# Antibody Fv variants against CheX

The target is the chemotaxis protein CheX: MTDDTASFELPKIMKVDDCETLHGFLAGAQGKHIAFDCSAVERLSGLSAQILVMAAGVWRGQSLDVTFGSPSDGFAQSVTMLGLNDLLFPDQVTA

The starting Fv, numbered sequentially along its heavy (H:) and light (L:) chains, is: VH: QVQLVQSGAEVKKPGASVKVSCKAFGYTFLDYHIHWVRQAPGQGLEWVGWIANFFGFTNYAQKFQGRVTMTRDTSISTAYMELSRLRSDDTAVYYCARQKINGRYLDIWGQGTMVTVSS VL: DIQMTQSPSSVSASVGDRVTIACRASESDIKALNWYQQRPGKAPQLLIYAVSSLQSGVPSRFSGSGSGTDFTLTINSLQPEDFATYYCQQMKKPPYTFGGGTKLEIK

Computed backbone of the complex, before any changes:
């Protein structure tokens, strides 16, 4: 288990190019904890949400942390509408 | 019916490579990782590595780093393990096993593939 | 790497006996501790995951317990089909190592 944390700022709306960038970030961040900055998000599409859910599963399954920090209203609304609160925010201690 | 079906037994000479397949049936392949575990005759289980089917990311035990390559073809729900520069102590049964991405256990195993390395 | 040590390496017991198999980890705070059964000539099968959770279809005579570094698999009323080798495994961090195995032989 590494002490290193890699950070990624989610864009307002993730398009195809942004998903490719995120995949590249995840490939480079293997073995590190991940901190997503969710403050800029206006809307989270189904595809972008799927990538985030799968990433959280892969990392947390290896005892690595994944956090979704500073969630904007748009991020929170999207997550609730997609029914993903429990998957992305399992039993986390609120700061 | 959920199952993993592996390719047949292989006999190889030292220095060769082997590629074992593991085809998944009865479940959503992308929701799982595939692990590879081997067992030399009369010995215990040894973890080789895994592949995350969704992303294609891999993790290998250090012992195999540089000799093993794990891949998958999502269109036919099949994972592969290729082991190169074979030596006699690579003789083993090679198992694939699945892990649900949000679980930490191997619930379904393939039947195993015997790989024999002899001169 | 987390080392997993099983004891005993083999045990002989009679049908109806209670058998206990131990597994010790070289690191503490293991929660993803699994037990597998491997019958001769067959692939391993999951018995118990997360220390004490019984996999679907596994008879209730199997149980798991433990915490920290020390874990136990118990078979309360040994049946003839329980003749097998048993492995513990940690899935806390890669490499996801197995114990050396415990061969259970029926007298």
């Amino acid at each position: 288990m590494t002490d290193d944390t890699a950070s990624f700022e989610l864009p307002k709306i993730m398009k195809v190019d942004d998903c490719e960038t995120l995949h590249g970030f995840l490939a480079g961040a293997q073995g590190k904890h991940i901190a997503f900055d969710c403050s800029a998000v206006e809307r989270l599409s189904g595809l972008s949400a799927q990538i985030l859910v799968m990433a959280a599963g892969v990392w947390r399954g290896q005892s690595l942390d994944v956090t979704f920090g500073s969630p904007s209203d748009g991020f929170a609304q999207s997550v609730t509408m997609l029914g993903l609160n429990d998957l992305l925010f399992p039993d986390q201690v609120t700061a | 019916q959920v199952q993993l079906v592996q390719s047949g037994a292989e006999v190889k000479k030292p220095g060769a490579s082997v590629k074992v397949s593991c085809k998944a049936f009865g479940y959503t392949f992308l929701d799982y990782h595939i692990h590879w575990v081997r067992q030399a005759p009369g010995q215990g289980l040894e973890w080789v590595g895994w592949i995350a089917n969704f992303f294609g990311f891999t993790n290998y035990a250090q012992k195999f780093q540089g000799r093993v390559t794990m891949t998958r073809d999502t269109s036919i729900s099949t994972a592969y393990m290729e082991l190169s520069r074979l030596r006699s102590d690579d003789t083993a049964v090679y198992y694939c096993a699945r892990q649900k991405i949000n679980g930490r256990y191997l619930d379904i195993w393939g039947q195993g593939t015997m790989v024999t390395v002899s001169s | 790497d987390i080392q997993m040590t099983q004891s005993p390496s083999s045990v002989s017991a009679s049908v109806g006996d209670r058998v206990t198999i131990a597994c010790r980890a070289s690191e503490s705070d293991i929660k993803a501790l699994n037990w597998y059964q491997q019958r001769p000539g067959k692939a391993p099968q999951l018995l118990i995951y997360a220390v004490s959770s019984l996999q679907s279809g596994v008879p209730s005579r199997f149980s798991g317990s433990g915490s920290g570094t020390d874990f136990t698999l118990t078979i309360n009323s040994l049946q003839p089909e329980d003749f097998a080798t048993y492995y513990c495994q940690q899935m806390k961090k890669p490499p996801y190592t197995f114990g050396g195995g415990t061969k259970l032989e029926i007298k």

Every structure and every effect on binding here is a computed prediction, not a measurement.

## CDR-H2 and its neighbours

Does binding rise after H:F57S + L:M91Q + L:K92Y? No, it is predicted to fall sharply. In the starting design, our template, H:F57 lies against L26, A27, Q30 and W59 (target residues carry no prefix). L:M91 grazes G61, and the L:K92 backbone hydrogen-bonds to S63. The mutant cannot be placed reliably. Serine is probably too small and polar to stand in for the ring, though the light-chain replacements may contribute.

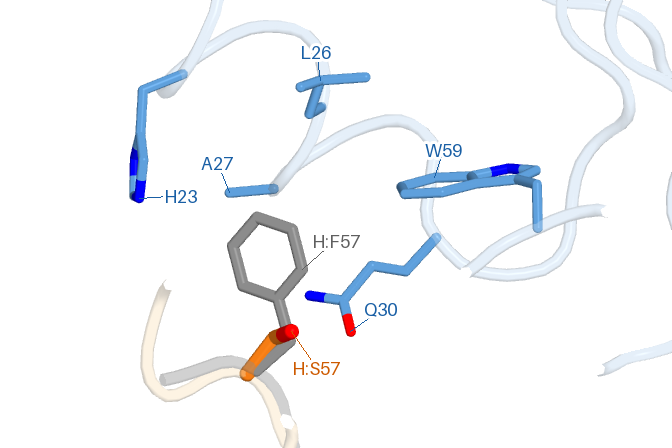
H:F57S, laid onto the template's pose near L26, A27, Q30 and W59, with the old side chain gray, the new one orange and target residues blue. Each close-up shows one of several predicted models, with close polar atoms joined by dashes; the text follows the consensus of the predictions, so the two can differ.

Does binding get worse or better with H:D31Y + H:F54T + L:Y96H? Much worse, the prediction says. The template's H:F54 rests on Q50 and M54, while H:D31 only brushes M54 and L:Y96 skims G61 and Q62. No dependable binding geometry emerges. Losing the ring against methionine is a plausible cause, but it is not tested alone.

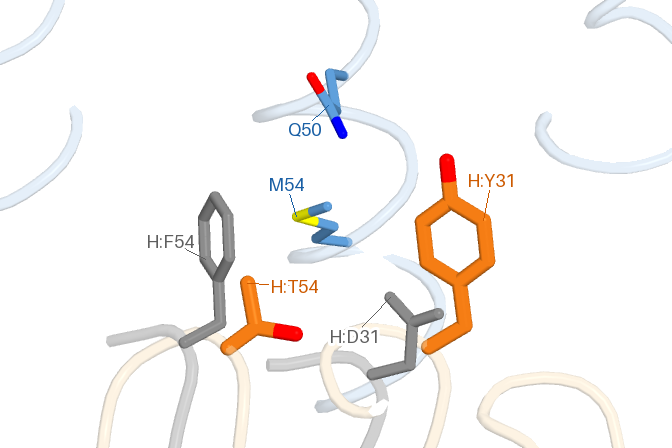
H:F54T and H:D31Y beside Q50 and M54.

What is the outcome of H:F54L + H:T58A? A large reduction in predicted binding. H:T58 has only a glancing contact with Q30, so suspicion again falls on H:F54. Leucine is hydrophobic but lacks a flat aromatic face to lay on Q50 and M54. With the mutant's placement uncertain, that remains an inference.

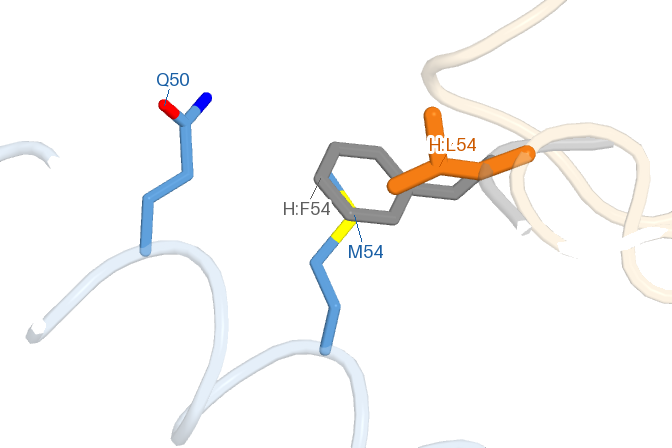
H:F54L beside Q50 and M54.

Does binding rise after H:L30N + H:F55L + H:R104E? No, computed binding drops steeply, and no clear complex results. In the template, H:F55 nestles among H23, L26, M54, A55 and V58. H:R104 leans on G61 and hydrogen-bonds to the R60 backbone, while H:L30 just reaches M54. Leucine may underfill the ring's site, and glutamate cannot donate arginine's hydrogen bond, so either could matter.

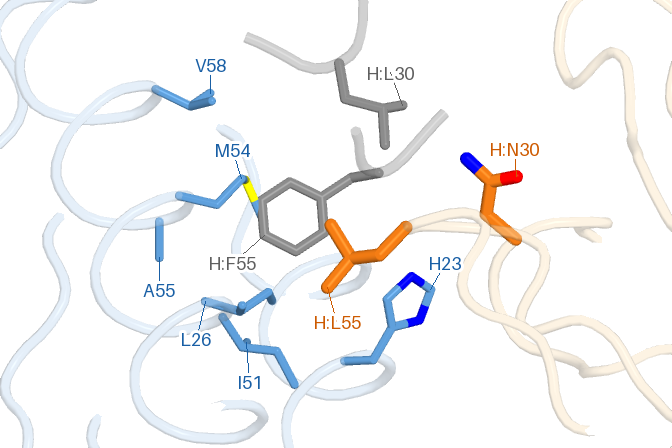
H:F55L and H:L30N with H23, L26, M54, A55 and V58.

## The rim and the light chain

Is binding better or worse with H:L30Y + H:G103E? Much better, by prediction, and this mutant becomes the template. Position H:30 trades a faint contact with M54 for a faint one with Q50, and neither glycine nor glutamate at H:103 touches the target steadily. These contacts do not explain the gain, and neither replacement can claim it alone.

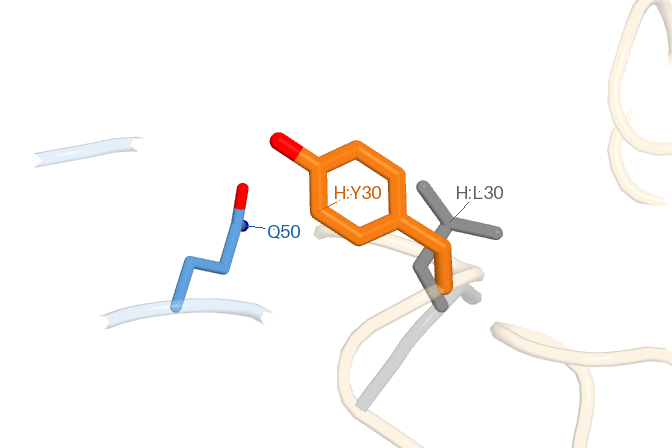
H:L30Y near Q50.

What comes of H:R104Q + L:V51A + L:K92W? A reduction in expected binding, so the template stays. Glutamine at H:104 hydrogen-bonds to the backbone of G61 instead of R60. L:W92 keeps the backbone bond to S63 and adds packing there, while L:51 remains out of contact. Elsewhere H:H33 settles against V58, but L:P94 loses its packing on Q62 and L:Y96 its hydrogen bond to the G61 backbone. The losses may outweigh the additions.

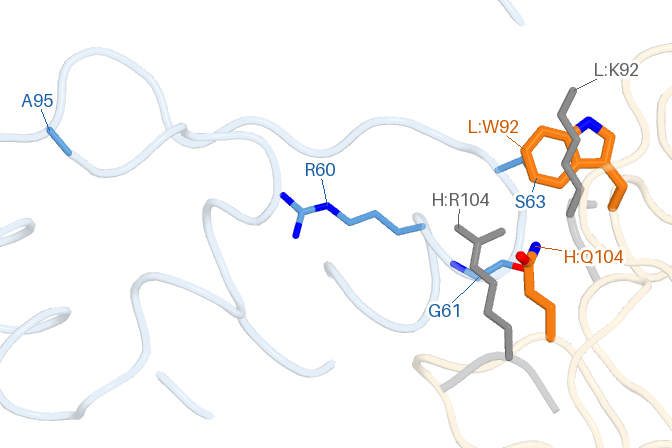
H:R104Q and L:K92W with R60, G61 and S63.

Does binding strengthen after H:F54W + L:K92S? No, it is modelled to weaken greatly. Tryptophan still covers Q50 and M54, and serine preserves the bond to S63, which uses the binder's backbone. The contacts give no explanation, although the larger ring may fit less comfortably.

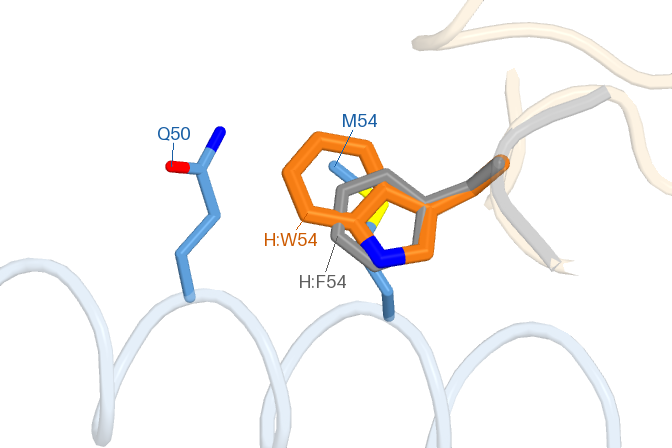
H:F54W against Q50 and M54.

Which way does binding go with H:D31M + L:K31M + L:Y96T? Far down, according to the prediction. H:M31 packs against M54, which aspartate scarcely reaches, and L:31 stays clear of the target. H:H33 gains packing on V58 and H:R104 a bond to S63. But threonine at L:96 loses tyrosine's hydrogen bond to the G61 backbone, presumably because it is too short. Added contacts need not make a better design.

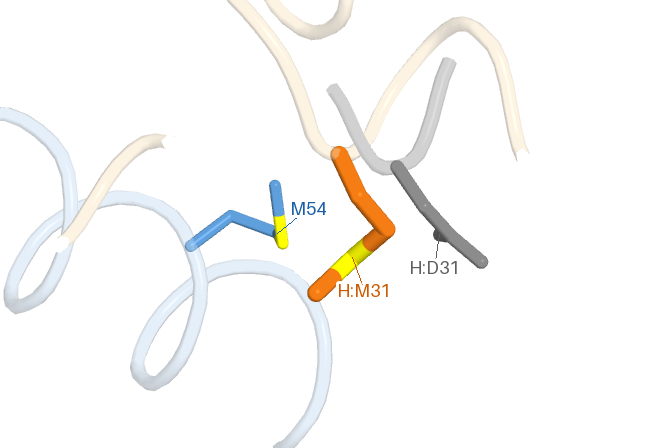
H:D31M beside M54.

What is the effect of L:A50W + L:P94N? A large loss of computed binding. Neither residue at L:50 engages the target steadily, and asparagine at L:94 gives up proline's contact with Q62. Proline restricts the backbone, so it may also hold CDR-L3 in shape, though a cost from the bulky tryptophan cannot be excluded.

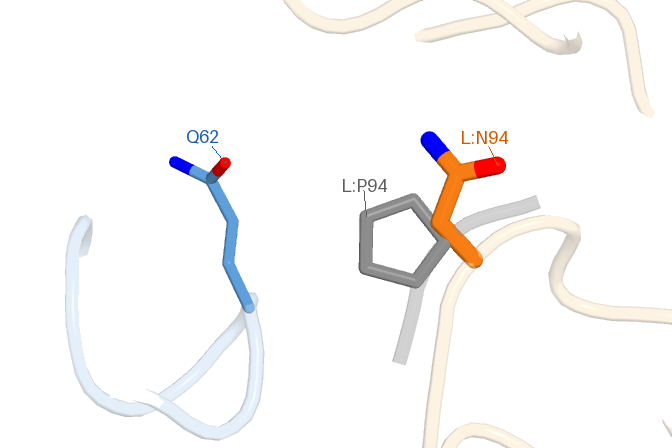
L:P94N near Q62.

## The heavy-chain loops along the helices

Does binding rise after H:T58G + H:I101V? Yes, it is predicted to rise, and both replacements enter the template. The H:G58 backbone hydrogen-bonds to Q30, which threonine only grazes. The smaller H:V101 keeps isoleucine's contacts with M54 and G57 but lets go of V58. Glycine's flexibility may help the backbone approach, or valine may sit more easily against the helix.

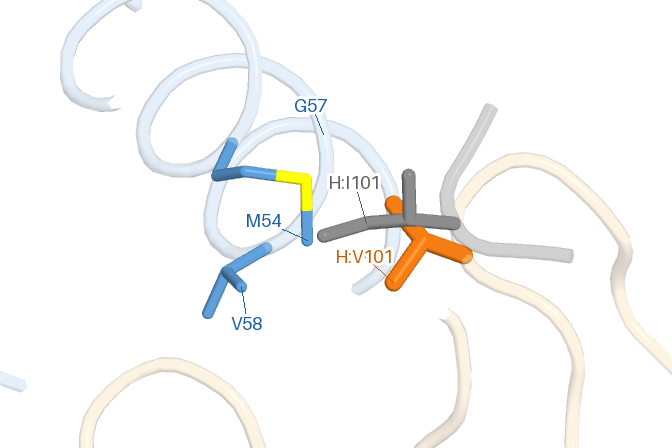
H:I101V with M54, G57 and V58.

Does binding get worse or better with H:H33T + H:F57L? Worse, in the prediction. H:F57 spans H23, L26, A27, Q30 and W59 in this template, whereas leucine reaches only L26 and A27. H:T33 loses histidine's light touch on V58, although H:W50 and H:A52 now pack there. The reduced coverage at H:57 seems the likelier cost.

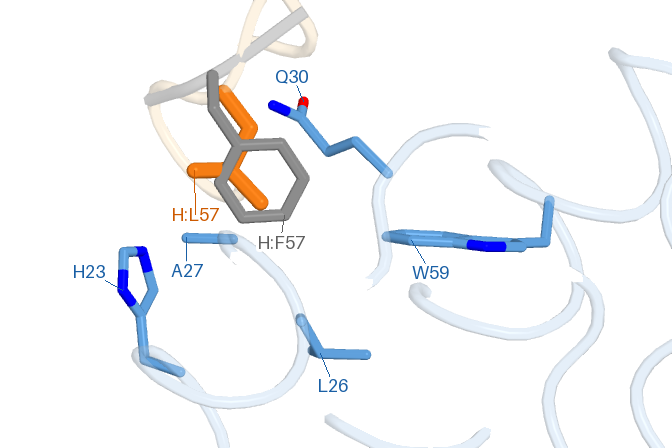
H:F57L with H23, L26, A27, Q30 and W59.

What follows from H:F55Y + H:N59Y + L:Y96H? A steep reduction in modelled binding, with no trustworthy placement. Tyrosine brings a hydroxyl into the largely nonpolar site of H:F55, where burying it could be costly. The other replacements put at risk the hydrogen bonds from H:N59 to Q62 and from L:Y96 to G61, so the cause may be shared.

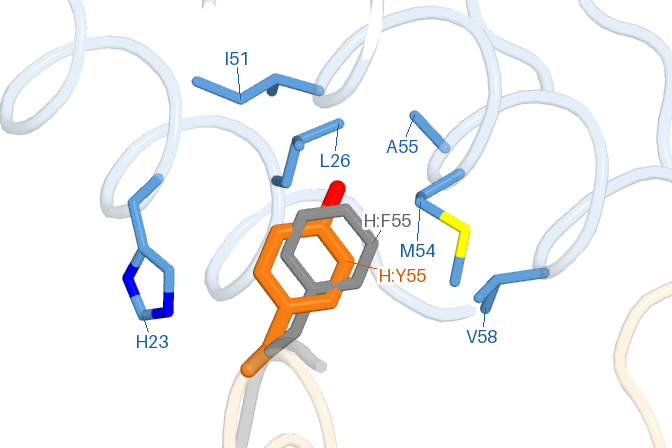
H:F55Y, laid onto the template's pose, with H23, L26, M54, A55 and V58.

Does binding increase after H:F54Y + H:N102S? No, it is expected to fall a long way. The template's H:F54 contacts Q50, I51 and M54, and tyrosine loses I51. H:S102 loses asparagine's marginal contact with G57. These small shifts hardly account for so large a fall, but it fits a preference for phenylalanine at H:54.

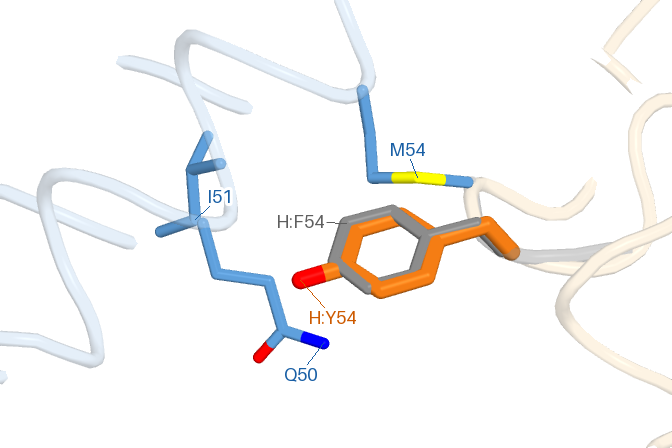
H:F54Y with Q50, I51 and M54.

Is H:F55W + H:F57N better or worse for binding? Far worse, as computed, and the complex has no reliable arrangement. The template's rings both bear on H23 and L26, with H:F55 extending to V58 and H:F57 to W59. Tryptophan may crowd the first site while small, polar asparagine leaves the second uncovered.

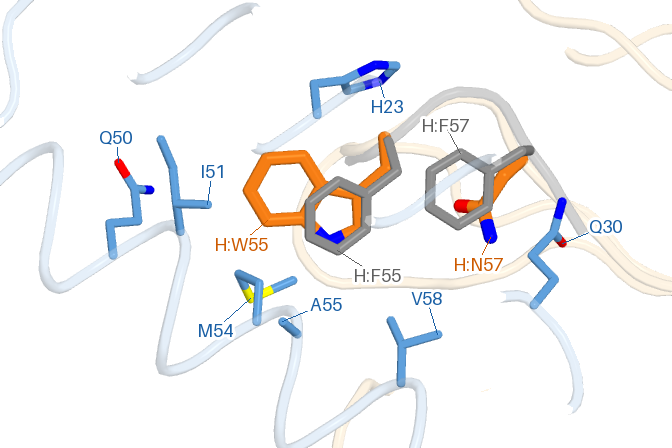
H:F55W and H:F57N, laid onto the template's pose, with H23, Q30, M54, A55 and V58.

What is the outcome of H:H33F + H:G58T + L:M91V? An improvement in predicted binding, and the mutant is carried forward. Where histidine merely brushes V58, H:F33 lies against V58, G61 and Q62. The L:V91 backbone hydrogen-bonds to S63, whereas methionine only skims G61. Restoring H:T58 gives up the bond to Q30, so that bond appears dispensable here.

The neighbours adjust too. H:A52 and H:V101 gain packing on V58, and H:Q99 bonds to the G61 backbone. Meanwhile H:F55 stops packing on H23, and the bonds from H:R104 to R60 and from L:K92 to S63 disappear. Fuller coverage of the helix plausibly drives the gain, but no replacement is isolated.

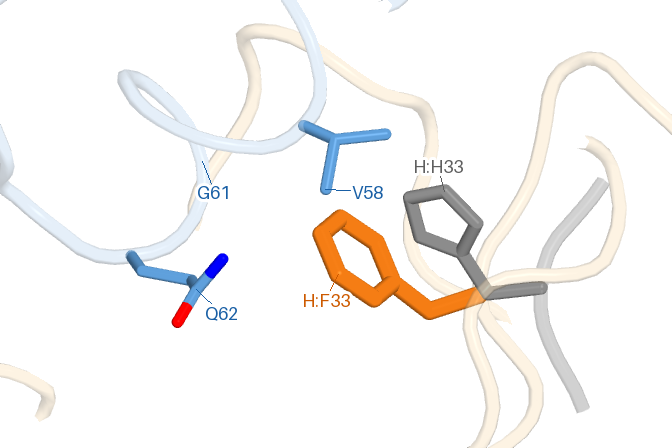
H:H33F with V58, G61 and Q62.

## The whole interface

That mutant is the best of the series and is predicted to bind far better than the start. It carries H:L30Y + H:H33F + H:I101V + H:G103E + L:M91V, and its sequence is: VH: QVQLVQSGAEVKKPGASVKVSCKAFGYTFYDYFIHWVRQAPGQGLEWVGWIANFFGFTNYAQKFQGRVTMTRDTSISTAYMELSRLRSDDTAVYYCARQKVNERYLDIWGQGTMVTVSS VL: DIQMTQSPSSVSASVGDRVTIACRASESDIKALNWYQQRPGKAPQLLIYAVSSLQSGVPSRFSGSGSGTDFTLTINSLQPEDFATYYCQQVKKPPYTFGGGTKLEIK

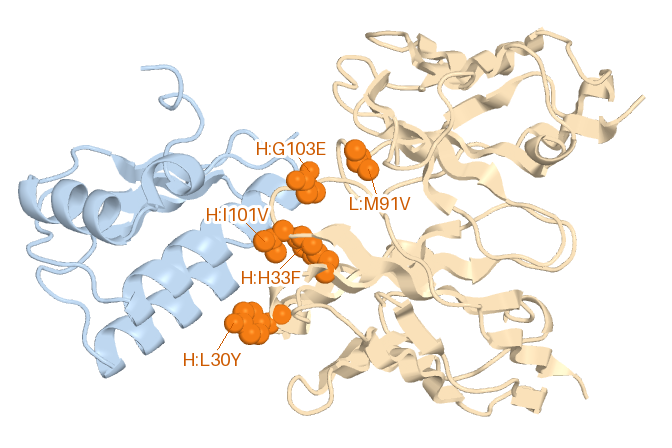
The final complex, with CheX pale blue, the binder pale orange and side chains that differ from the start as orange spheres.

What, then, does CheX want from a binder? The predictions favor phenylalanines in CDR-H2 against its helices: H:F54 on Q50 and M54, H:F55 among L26, M54, A55 and V58, and H:F57 across H23, L26, A27, Q30 and W59. Beside them, the best design puts a nonpolar ring at H:33, tryptophan at H:50 against Q62, and compact hydrophobic side chains at H:52 and H:101.

Toward the helix end, the predictions favor hydrogen bonds: H:Q99 to the G61 backbone, the H:N102 backbone to that of G57, and H:R104 and the L:V91 backbone to S63. They also favor keeping H:Y30 and H:E103 together, although direct contacts do not show why.

They argue against smaller, larger or more polar substitutes for the CDR-H2 phenylalanines, and against replacing H:R104, L:P94 or L:Y96. Every mutant that makes such a change ranks lower, but each carries other replacements too, so the warning is firmest where it recurs most, as at H:54.